The starting design was a nanobody set against a bacterial DUF433 domain-containing protein. The structures and binding effects described here were all computed, and none was measured.

Target sequence: MTIKWVKSDPLVMNGEPFVYGTRLTVRRLLELRASGYDVQRLMGEMPELRVVGIARAYEFAKENREHYADFFEASGELKGPGLTPAEAALV

Starting nanobody: QVQLQESGGGLVQSGGSLRLSCAASRNISSLNSMGWYRQAPGNQRELVASIISDGRIYYVDSVKGRFTISRDIAENTVYLQMNSLNPEDTAVYYCKGSRFEGYEVPSYWGKGTQVTVSS

The two are predicted to dock like this:
Amino acid sequence: MTIKWVKSDPLVMNGEPFVYGTRLTVRRLLELRASGYDVQRLMGEMPELRVVGIARAYEFAKENREHYADFFEASGELKGPGLTPAEAALV
Amino acid sequence: QVQLQESGGGLVQSGGSLRLSCAASRNISSLNSMGWYRQAPGNQRELVASIISDGRIYYVDSVKGRFTISRDIAENTVYLQMNSLNPEDTAVYYCKGSRFEGYEVPSYWGKGTQVTVSS
């Protein structure tokens, strides 16, 4: 049984995809990442976030590049700090 | 289920213009994002331009100022106006649309239209 982490609901935040169990849209997480927020800071400031929820939100953005195109570098990577290898191992 | 069909490709001299069309079988207002990708031989498919439901528009740097994406809701069509074409723009151009639906993201691709720019 696989838990789904990113949801879209037309009645919630104008249908913008958001992290399950939170009020945080994928776009908002990408904005914070691009401004320099690493995973540690995100979880510290938003205790409802889990590392897996952040990882799945970033993965969702990569799978939906045309929706989030301004958050990508020319290399194809998302702007700002991603998961460290230790953090990625926890997902 | 949305079907997408591209048209407007062809052969054009360097410096010329083409307008690509992507006609949808259903309301494009139900799609959360639509975009144009291109793929030249030997390369991976790259995002060229996109337009999303809140009106945000993206262009890859190599086409900024030369290409314009637009949509016509009444005609269920997305356009890519391509001006000042050069041989590096030669590729198959694909239209893509996506809808956010609960935990799913159904997406739809056209079959592609060839654009060839000669020197």
């Amino acid at each position: 049984m696989t838990i789904k982490w990113v949801k879209s609901d037309p009645l919630v935040m104008n249908g913008e995809p958001f992290v399950y169990g939170t009020r945080l849209t994928v776009r908002r997480l990408l904005e914070l990442r691009a401004s320099g927020y690493d995973v540690q800071r995100l979880m510290g400031e938003m205790p409802e976030l889990r590392v897996v929820g952040i990882a799945r939100a970033y993965e969702f953005a990569k799978e939906n590049r045309e929706h989030y195109a301004d958050f990508f570098e020319a290399s194809g990577e998302l702007k700002g700090p991603g998961l460290t290898p230790a953090e990625a191992a926890l997902v | 289920q949305v079907q997408l069909q591209e048209s407007g490709g062809g052969l054009v001299q360097s410096g010329g213009s083409l307008r690509l069309s992507c006609a949808a079988s259903r309301n494009i207002s139900s799609l959360n994002s639509m975009g144009w990708y291109r793929q030249a031989p030997g390369n991976q498919r790259e995002l060229v331009a996109s337009i999303i439901s809140d009106g945000r528009i993206y262009y890859v740097d190599s086409v900024k100022g030369r290409f314009t994406i637009s949509r016509d809701i009444a005609e269920n069509t997305v356009y890519l106006q391509m001006n000042s074409l050069n041989p590096e723009d030669t590729a198959v151009y694909y239209c893509k649309g996506s809808r956010f639906e609960g935990y799913e993201v159904p997406s739809y691709w056209g079959k592609g239209t060839q654009v060839t720019v000669s020197s």

Residues are numbered sequentially along each chain, not by an antibody scheme. The binder's CDR1, CDR2 and neighboring framework gathered around the target's helical R65, E66 and H67. CDR3 reached toward the target's F60 and along a loop running from K4 to S8.

## Round 1: S33G + K96I + Y103G

In the binder, S33 in CDR1 rested against the target's H67. In CDR3, K96 formed a salt bridge with the target's E66, and Y103 lay across K4, V6 and K7. The variant was predicted to bind far more loosely than the starting design. It had no reliable pose to inspect. Removing a charge pair and an aromatic surface together was plausibly costly, but the blame could not be divided.

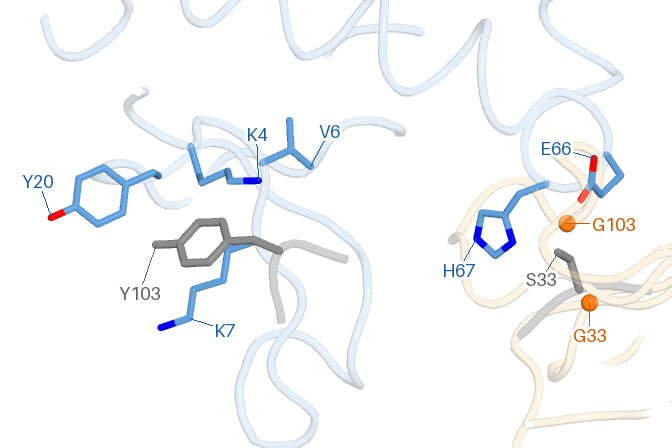
Y103G and S33G overlaid on the starting pose near target K4, V6, K7, E66 and H67, with old side chains gray, new ones orange and target residues blue. Throughout, dashed lines are the polar contacts of just the one model drawn; the text goes by what most predictions agree on, which may be fewer bonds.

## Round 2: I52L + F100Y + E101Q

The binder's I52 in CDR2 touched the target's H67. In CDR3, F100 nestled among P17, F60 and H67, while E101 grazed S8. The complex was expected to form much less readily. L52 kept its contact and Q101 had no steady partner. Y100 hydrogen-bonded to H67 and touched S8 and P17, but left F60. Its hydroxyl may have drawn the ring off that hydrophobic neighbor, though the replacement was not tested alone.

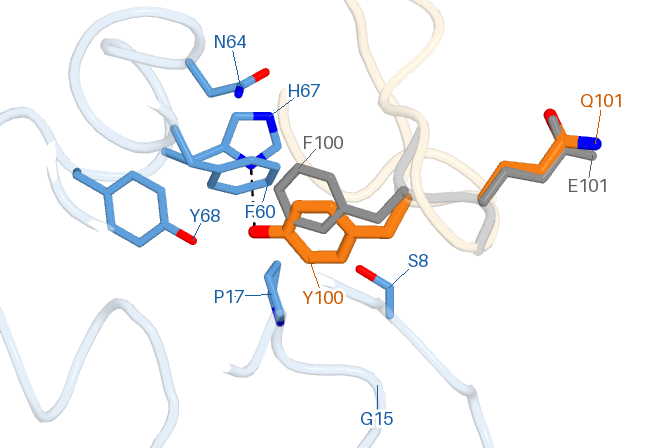
F100Y and E101Q near target S8, P17, F60 and H67.

## Round 3: S50D

The binder's S50 in CDR2 sat against the target's E66 and hydrogen-bonded to its backbone. The variant was predicted to perform far worse than the starting design. No dependable pose emerged, but aspartate here would put one carboxylate beside another, making repulsion a likely cause.

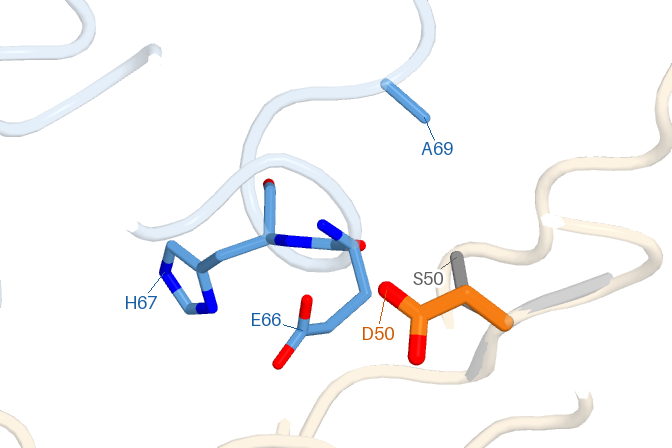
S50D overlaid on the starting pose beside target E66, H67 and A69.

## Round 4: N32F

The binder's N32 in CDR1 only brushed the target's H67. In the calculations, replacing it strongly disfavored complex formation. F32 found no lasting partner. Hydrogen bonds appeared from the binder's S33, K96 and S98, while its Y103 slipped off the target's V6. These shifts did not clearly explain so large a loss.

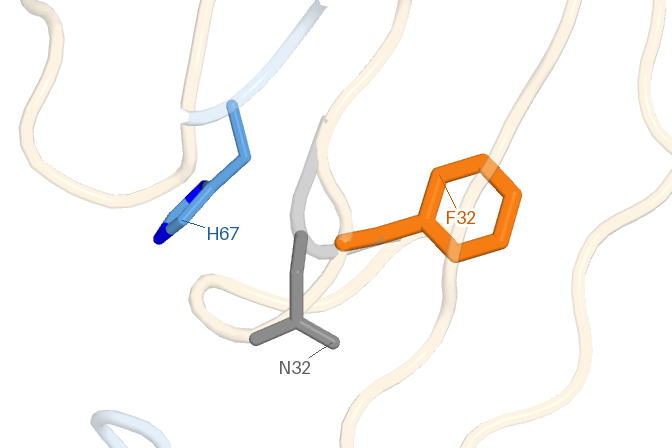
N32F beside target H67.

## Round 5: E101Y + Y103D + V105T

Within the binder's CDR3, E101 skimmed the target's S8, Y103 covered K4, V6 and K7, and V105 leaned on F60. The predicted outcome was a loss. Y101 hydrogen-bonded to S8 through the backbone, T105 stayed on F60, and D103 formed a salt bridge with K7. That exposed charge pair may have been poor compensation for the ring's broad coverage, though the other replacements could have contributed.

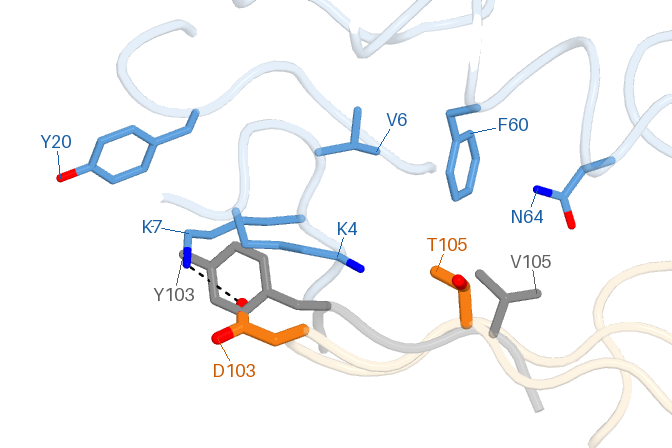
Y103D and V105T near target K4, V6, K7, F60 and N64.

## Round 6: S33Y

This round changed only the binder's S33, the small side chain against the target's H67. Binding was predicted to be much looser. Y33 touched both E66 and H67, and the binder's R56 gained salt bridges to the target's E31 and D70. However, framework L47 left R65 and E66, and S50 lost its hydrogen bond. The bulky ring probably shifted the binder's seat on the helix.

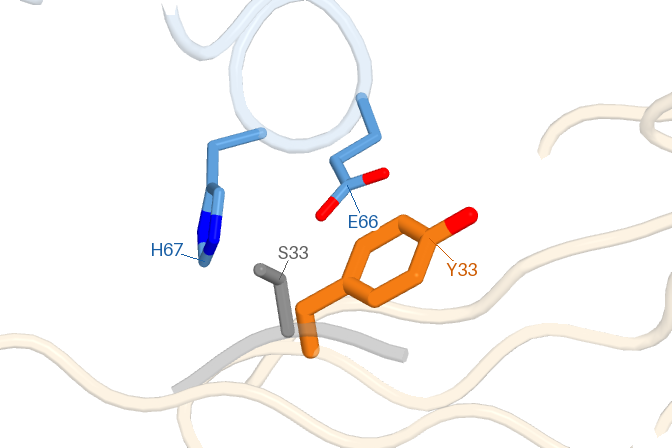
S33Y beside target E66 and H67.

## Round 7: F100L

The binder's F100 filled the space among the target's P17, F60 and H67. With leucine there, the complex was expected to form far less readily. The variant could not be placed with confidence. Leucine is also hydrophobic, so the result suggested that the ring's size and flat shape mattered.

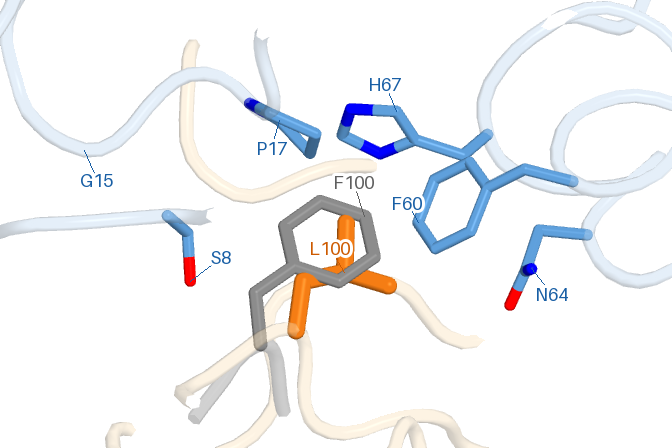
F100L near target P17, F60, N64 and H67.

## Round 8: S33A

Alanine removed just the hydroxyl from the binder's S33, next to the target's H67. The variant was predicted to perform worse than the starting design, which was still the best design so far. A33 touched E66 and H67, and the binder's S98 gained a hydrogen bond to H67, so no lost contact explained the drop. Together with the tyrosine result, it suggested that this polar spot preferred something both small and polar.

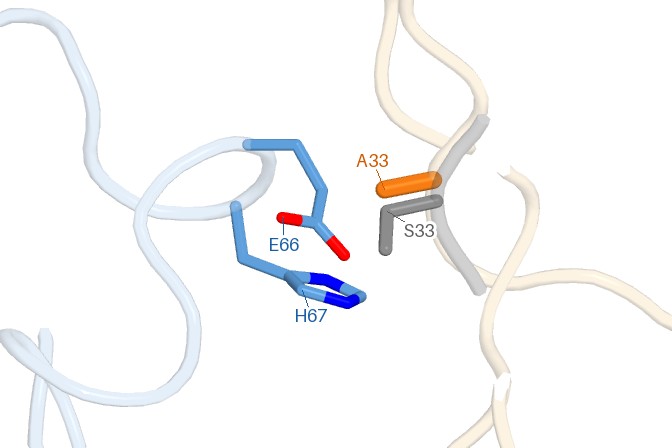
S33A beside target E66 and H67.

## Round 9: S98K + Y103W + P106N

In the binder's CDR3, S98 hydrogen-bonded to the target's E66, Y103 lay over K4, V6 and K7, and P106 had no regular partner. In the calculations, this combination favored complex formation, and it became the best design so far.

K98 formed a salt bridge with E66 and hydrogen-bonded to N64 and the backbone of E63. W103 kept the tyrosine's contacts and extended to W5 and Y20, while N106 stayed clear of the target. The binder's S33 and R56 gained hydrogen bonds to H67, although framework Y37 and L47 lost their hold on the helix. A long cation beside an acid and a broader ring on the loop were both plausible contributors, but neither was isolated.

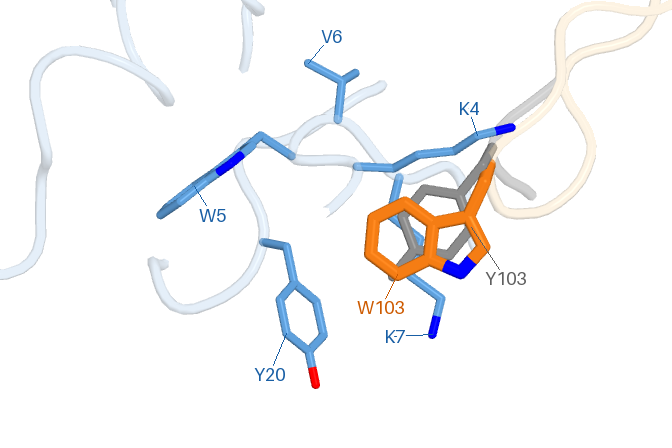
Y103W against target K4, W5, V6, K7 and Y20.

## Round 10: S50G + E104M

The binder's S50 rested on the target's E66, and E104 in CDR3 formed a salt bridge with K4. Against the new best design so far, the predicted outcome was a large loss. No trustworthy pose was available. Glycine may have removed support beside E66, or methionine may have suited the loop poorly.

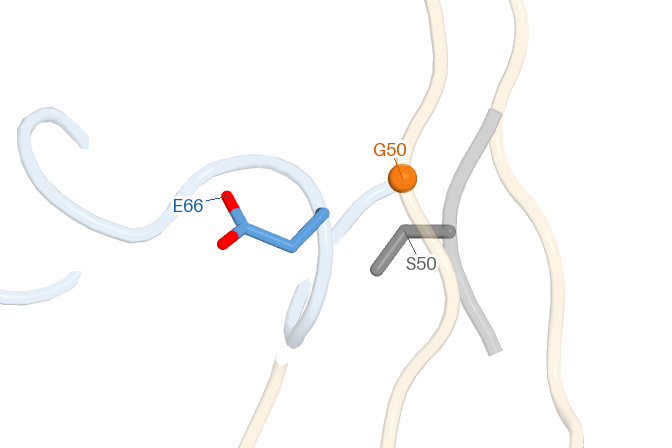
S50G beside target E66.

## Round 11: S53N + W103D + E104T

The binder's S53 in CDR2 had no stable contact, W103 spanned the target's K4 to K7 and Y20, and E104 paired with K4. The variant was predicted to bind more loosely. D103 touched only K4, and neither N53 nor T104 engaged the target. The loss of tryptophan's wide footprint seemed the likeliest cause, though the salt bridge disappeared too.

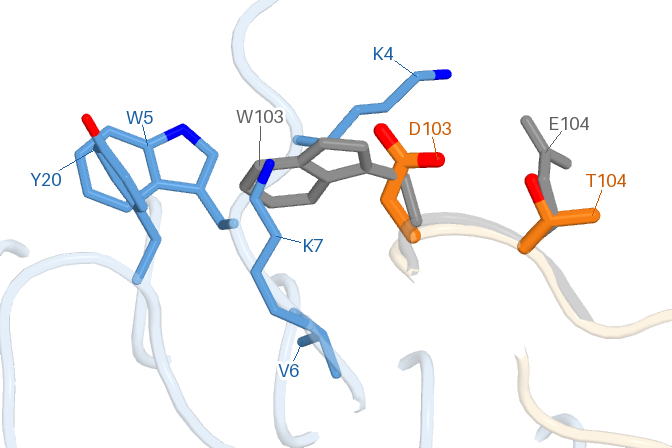
W103D and E104T near target K4, W5, V6, K7 and Y20.

## Round 12: E104G

This replacement removed the binder's E104 side chain, the partner of the target's K4. The complex was expected to form more readily, and the variant became the best design so far. G104 made a backbone-to-backbone hydrogen bond with the target's V6. Glycine's flexibility probably let CDR3 settle against the loop in a way that glutamate and threonine had not. The salt bridge appeared dispensable, so its loss alone was unlikely to explain the previous two rounds.

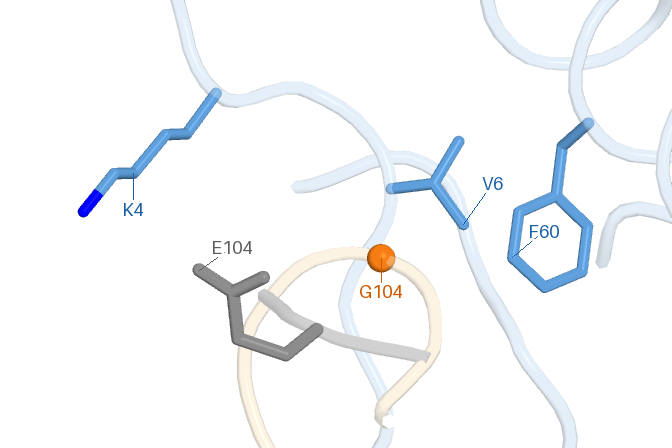
E104G near target K4, V6 and F60.

## Round 13: E101D + W103D

The binder's E101 lightly touched the target's S8, and W103 still covered K4 to K7 and Y20. The variant was predicted to perform worse than the best design so far. D101 remained marginal, and D103 retained only K4. The binder's G104 also lost its bond to V6, and F100 left N64, suggesting that the tryptophan had helped hold its neighbors in place.

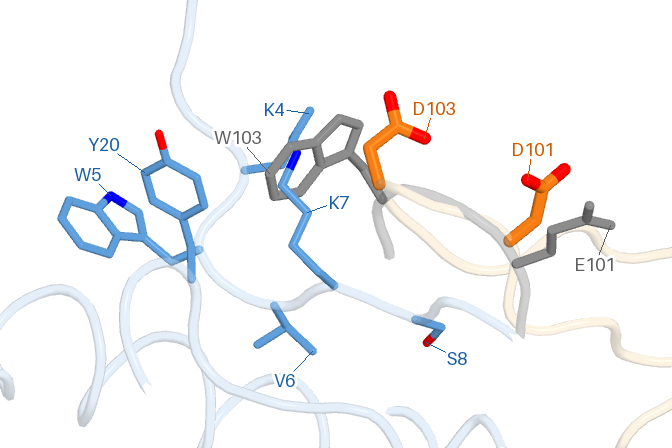
W103D and E101D near target K4 to S8 and Y20.

## Round 14: E101Y + V105T

The binder's E101 made only glancing contact with the target's S8, while V105 sat against F60. In the calculations, the pair favored complex formation, giving a new best design so far. Y101 rested on the target's P10, a common pairing of aromatic and proline rings. T105 traded the F60 contact for a hydrogen bond to N64. Either could have supplied the gain. Both had appeared in round 5, which pointed toward Y103D as the problem there, although the background had since changed.

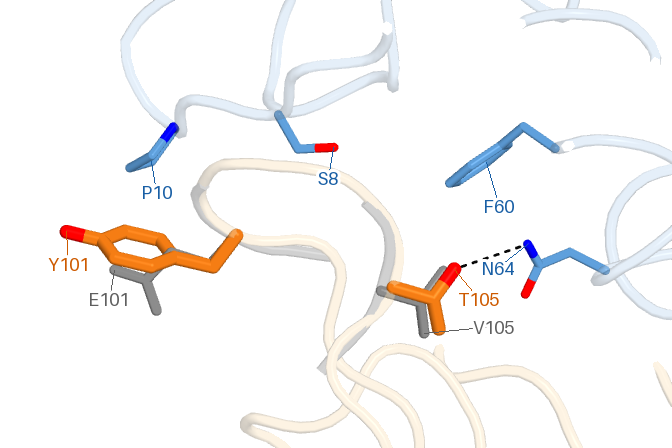
V105T and E101Y near target S8, P10, F60 and N64.

## Round 15: F100L

Leucine was tried again, with the binder's F100 now touching the target's P17, F60, N64 and H67. The predicted outcome was a large loss. L100 reached only F60, supporting the inference that a smaller, branched side chain could not span this site.

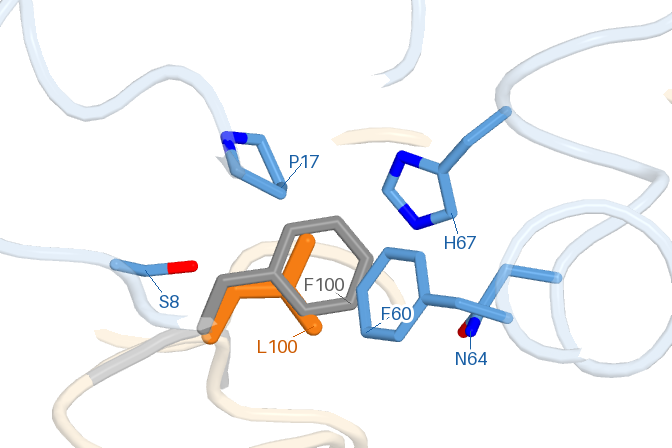
F100L among target P17, F60, N64 and H67.

## Round 16: Y101D + W103D + S107A

The binder's Y101 lay on the target's P10 and W103 on K4 to K7 and Y20, while S107 in CDR3 had no steady partner. Binding was predicted to be far looser. D101 merely grazed S8, A107 stayed unengaged, and D103 touched K4 and formed a salt bridge with K7. The hydrogen bonds from the binder's G104 and T105 vanished, as did Y58's contact with the target's R65. Stripping both rings probably unseated CDR3.

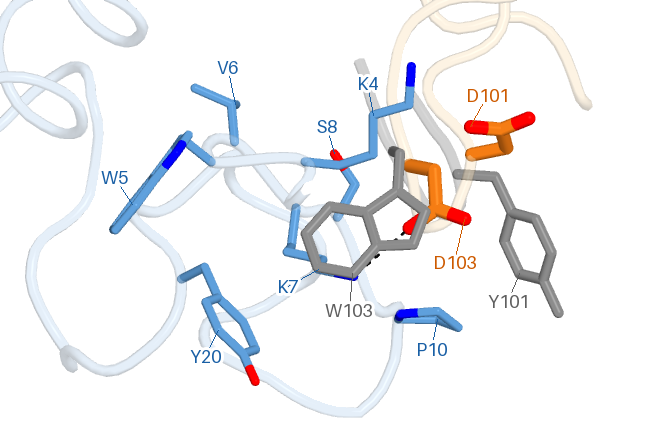
W103D and Y101D near target K4 to S8, P10 and Y20.

## Round 17: F100W + Y101N

The binder's F100 sat among the target's P17, F60, N64 and H67, with Y101 on P10. The complex was expected to form less readily. W100 kept those neighbors and added a hydrogen bond to N64, but N101 left P10 and only brushed S8. The binder's S33 gained a hydrogen bond to E66, while R56 lost its bond to H67. The larger ring seemed to fit, so the missing proline contact may have been the cost, though the two replacements were not separated.

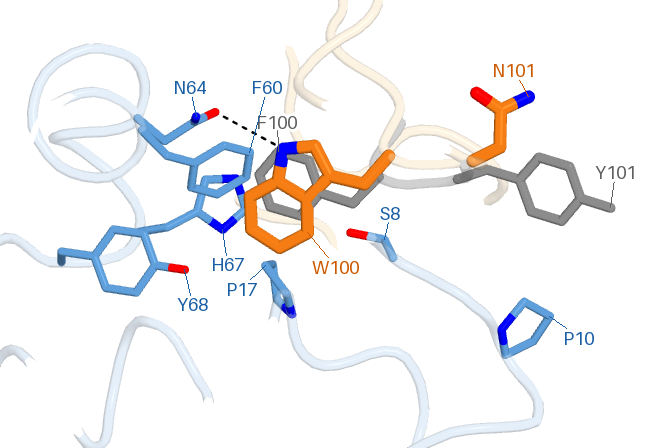
F100W and Y101N near target S8, P10, P17, F60, N64 and H67.

## Round 18: G102A

The binder's G102 in CDR3 shared a backbone hydrogen bond with the target's S8. In the calculations, adding a methyl group strongly disfavored complex formation. A102 kept that bond, but the binder's G104 lost V6, T105 lost N64 and Y58 left R65. The loop probably needed a backbone shape or close approach that glycine allowed and alanine did not.

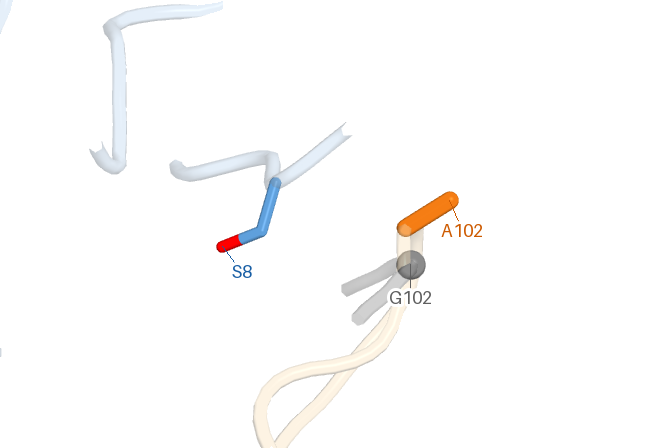
G102A beside target S8.

## The resulting design

The best design overall came from round 14 and carried S98K + E101Y + Y103W + E104G + V105T + P106N. It was predicted to bind far better than the start, with a confidently modelled interface.

Final sequence: QVQLQESGGGLVQSGGSLRLSCAASRNISSLNSMGWYRQAPGNQRELVASIISDGRIYYVDSVKGRFTISRDIAENTVYLQMNSLNPEDTAVYYCKGKRFYGWGTNSYWGKGTQVTVSS

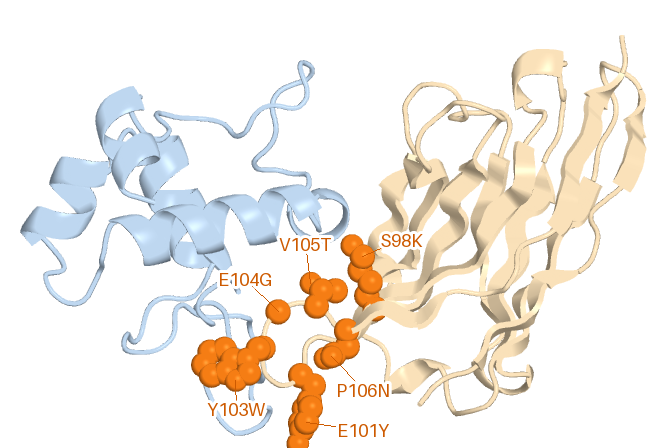
The whole final complex, with the target pale blue, the binder pale orange and side chains that differ from the start shown as orange spheres.

Along the target's loop, the predictions favored aromatic rings separated by glycines. The binder's F100 spanned the target's P17, F60, N64 and H67, Y101 rested on P10, and W103 covered K4 to K7 and Y20. G102 and G104 paired their backbones with S8 and V6. The evidence was most direct at 100, 102 and 104, where single replacements were tested.

Around the target's E63 to H67, the predictions favored polar partners: small serines at binder positions 33 and 50 and, as parts of combined gains, lysine at 98 and threonine at 105. The binder's I52, R56 and Y58 completed that side of the interface.

The predictions argued against an acid at binder position 50, phenylalanine at 32, alanine or tyrosine at 33, leucine at 100 and even a methyl group at 102. Every variant with aspartate at 103 also fared worse, which suggested that covering the target's loop mattered more than pairing charges with its lysines.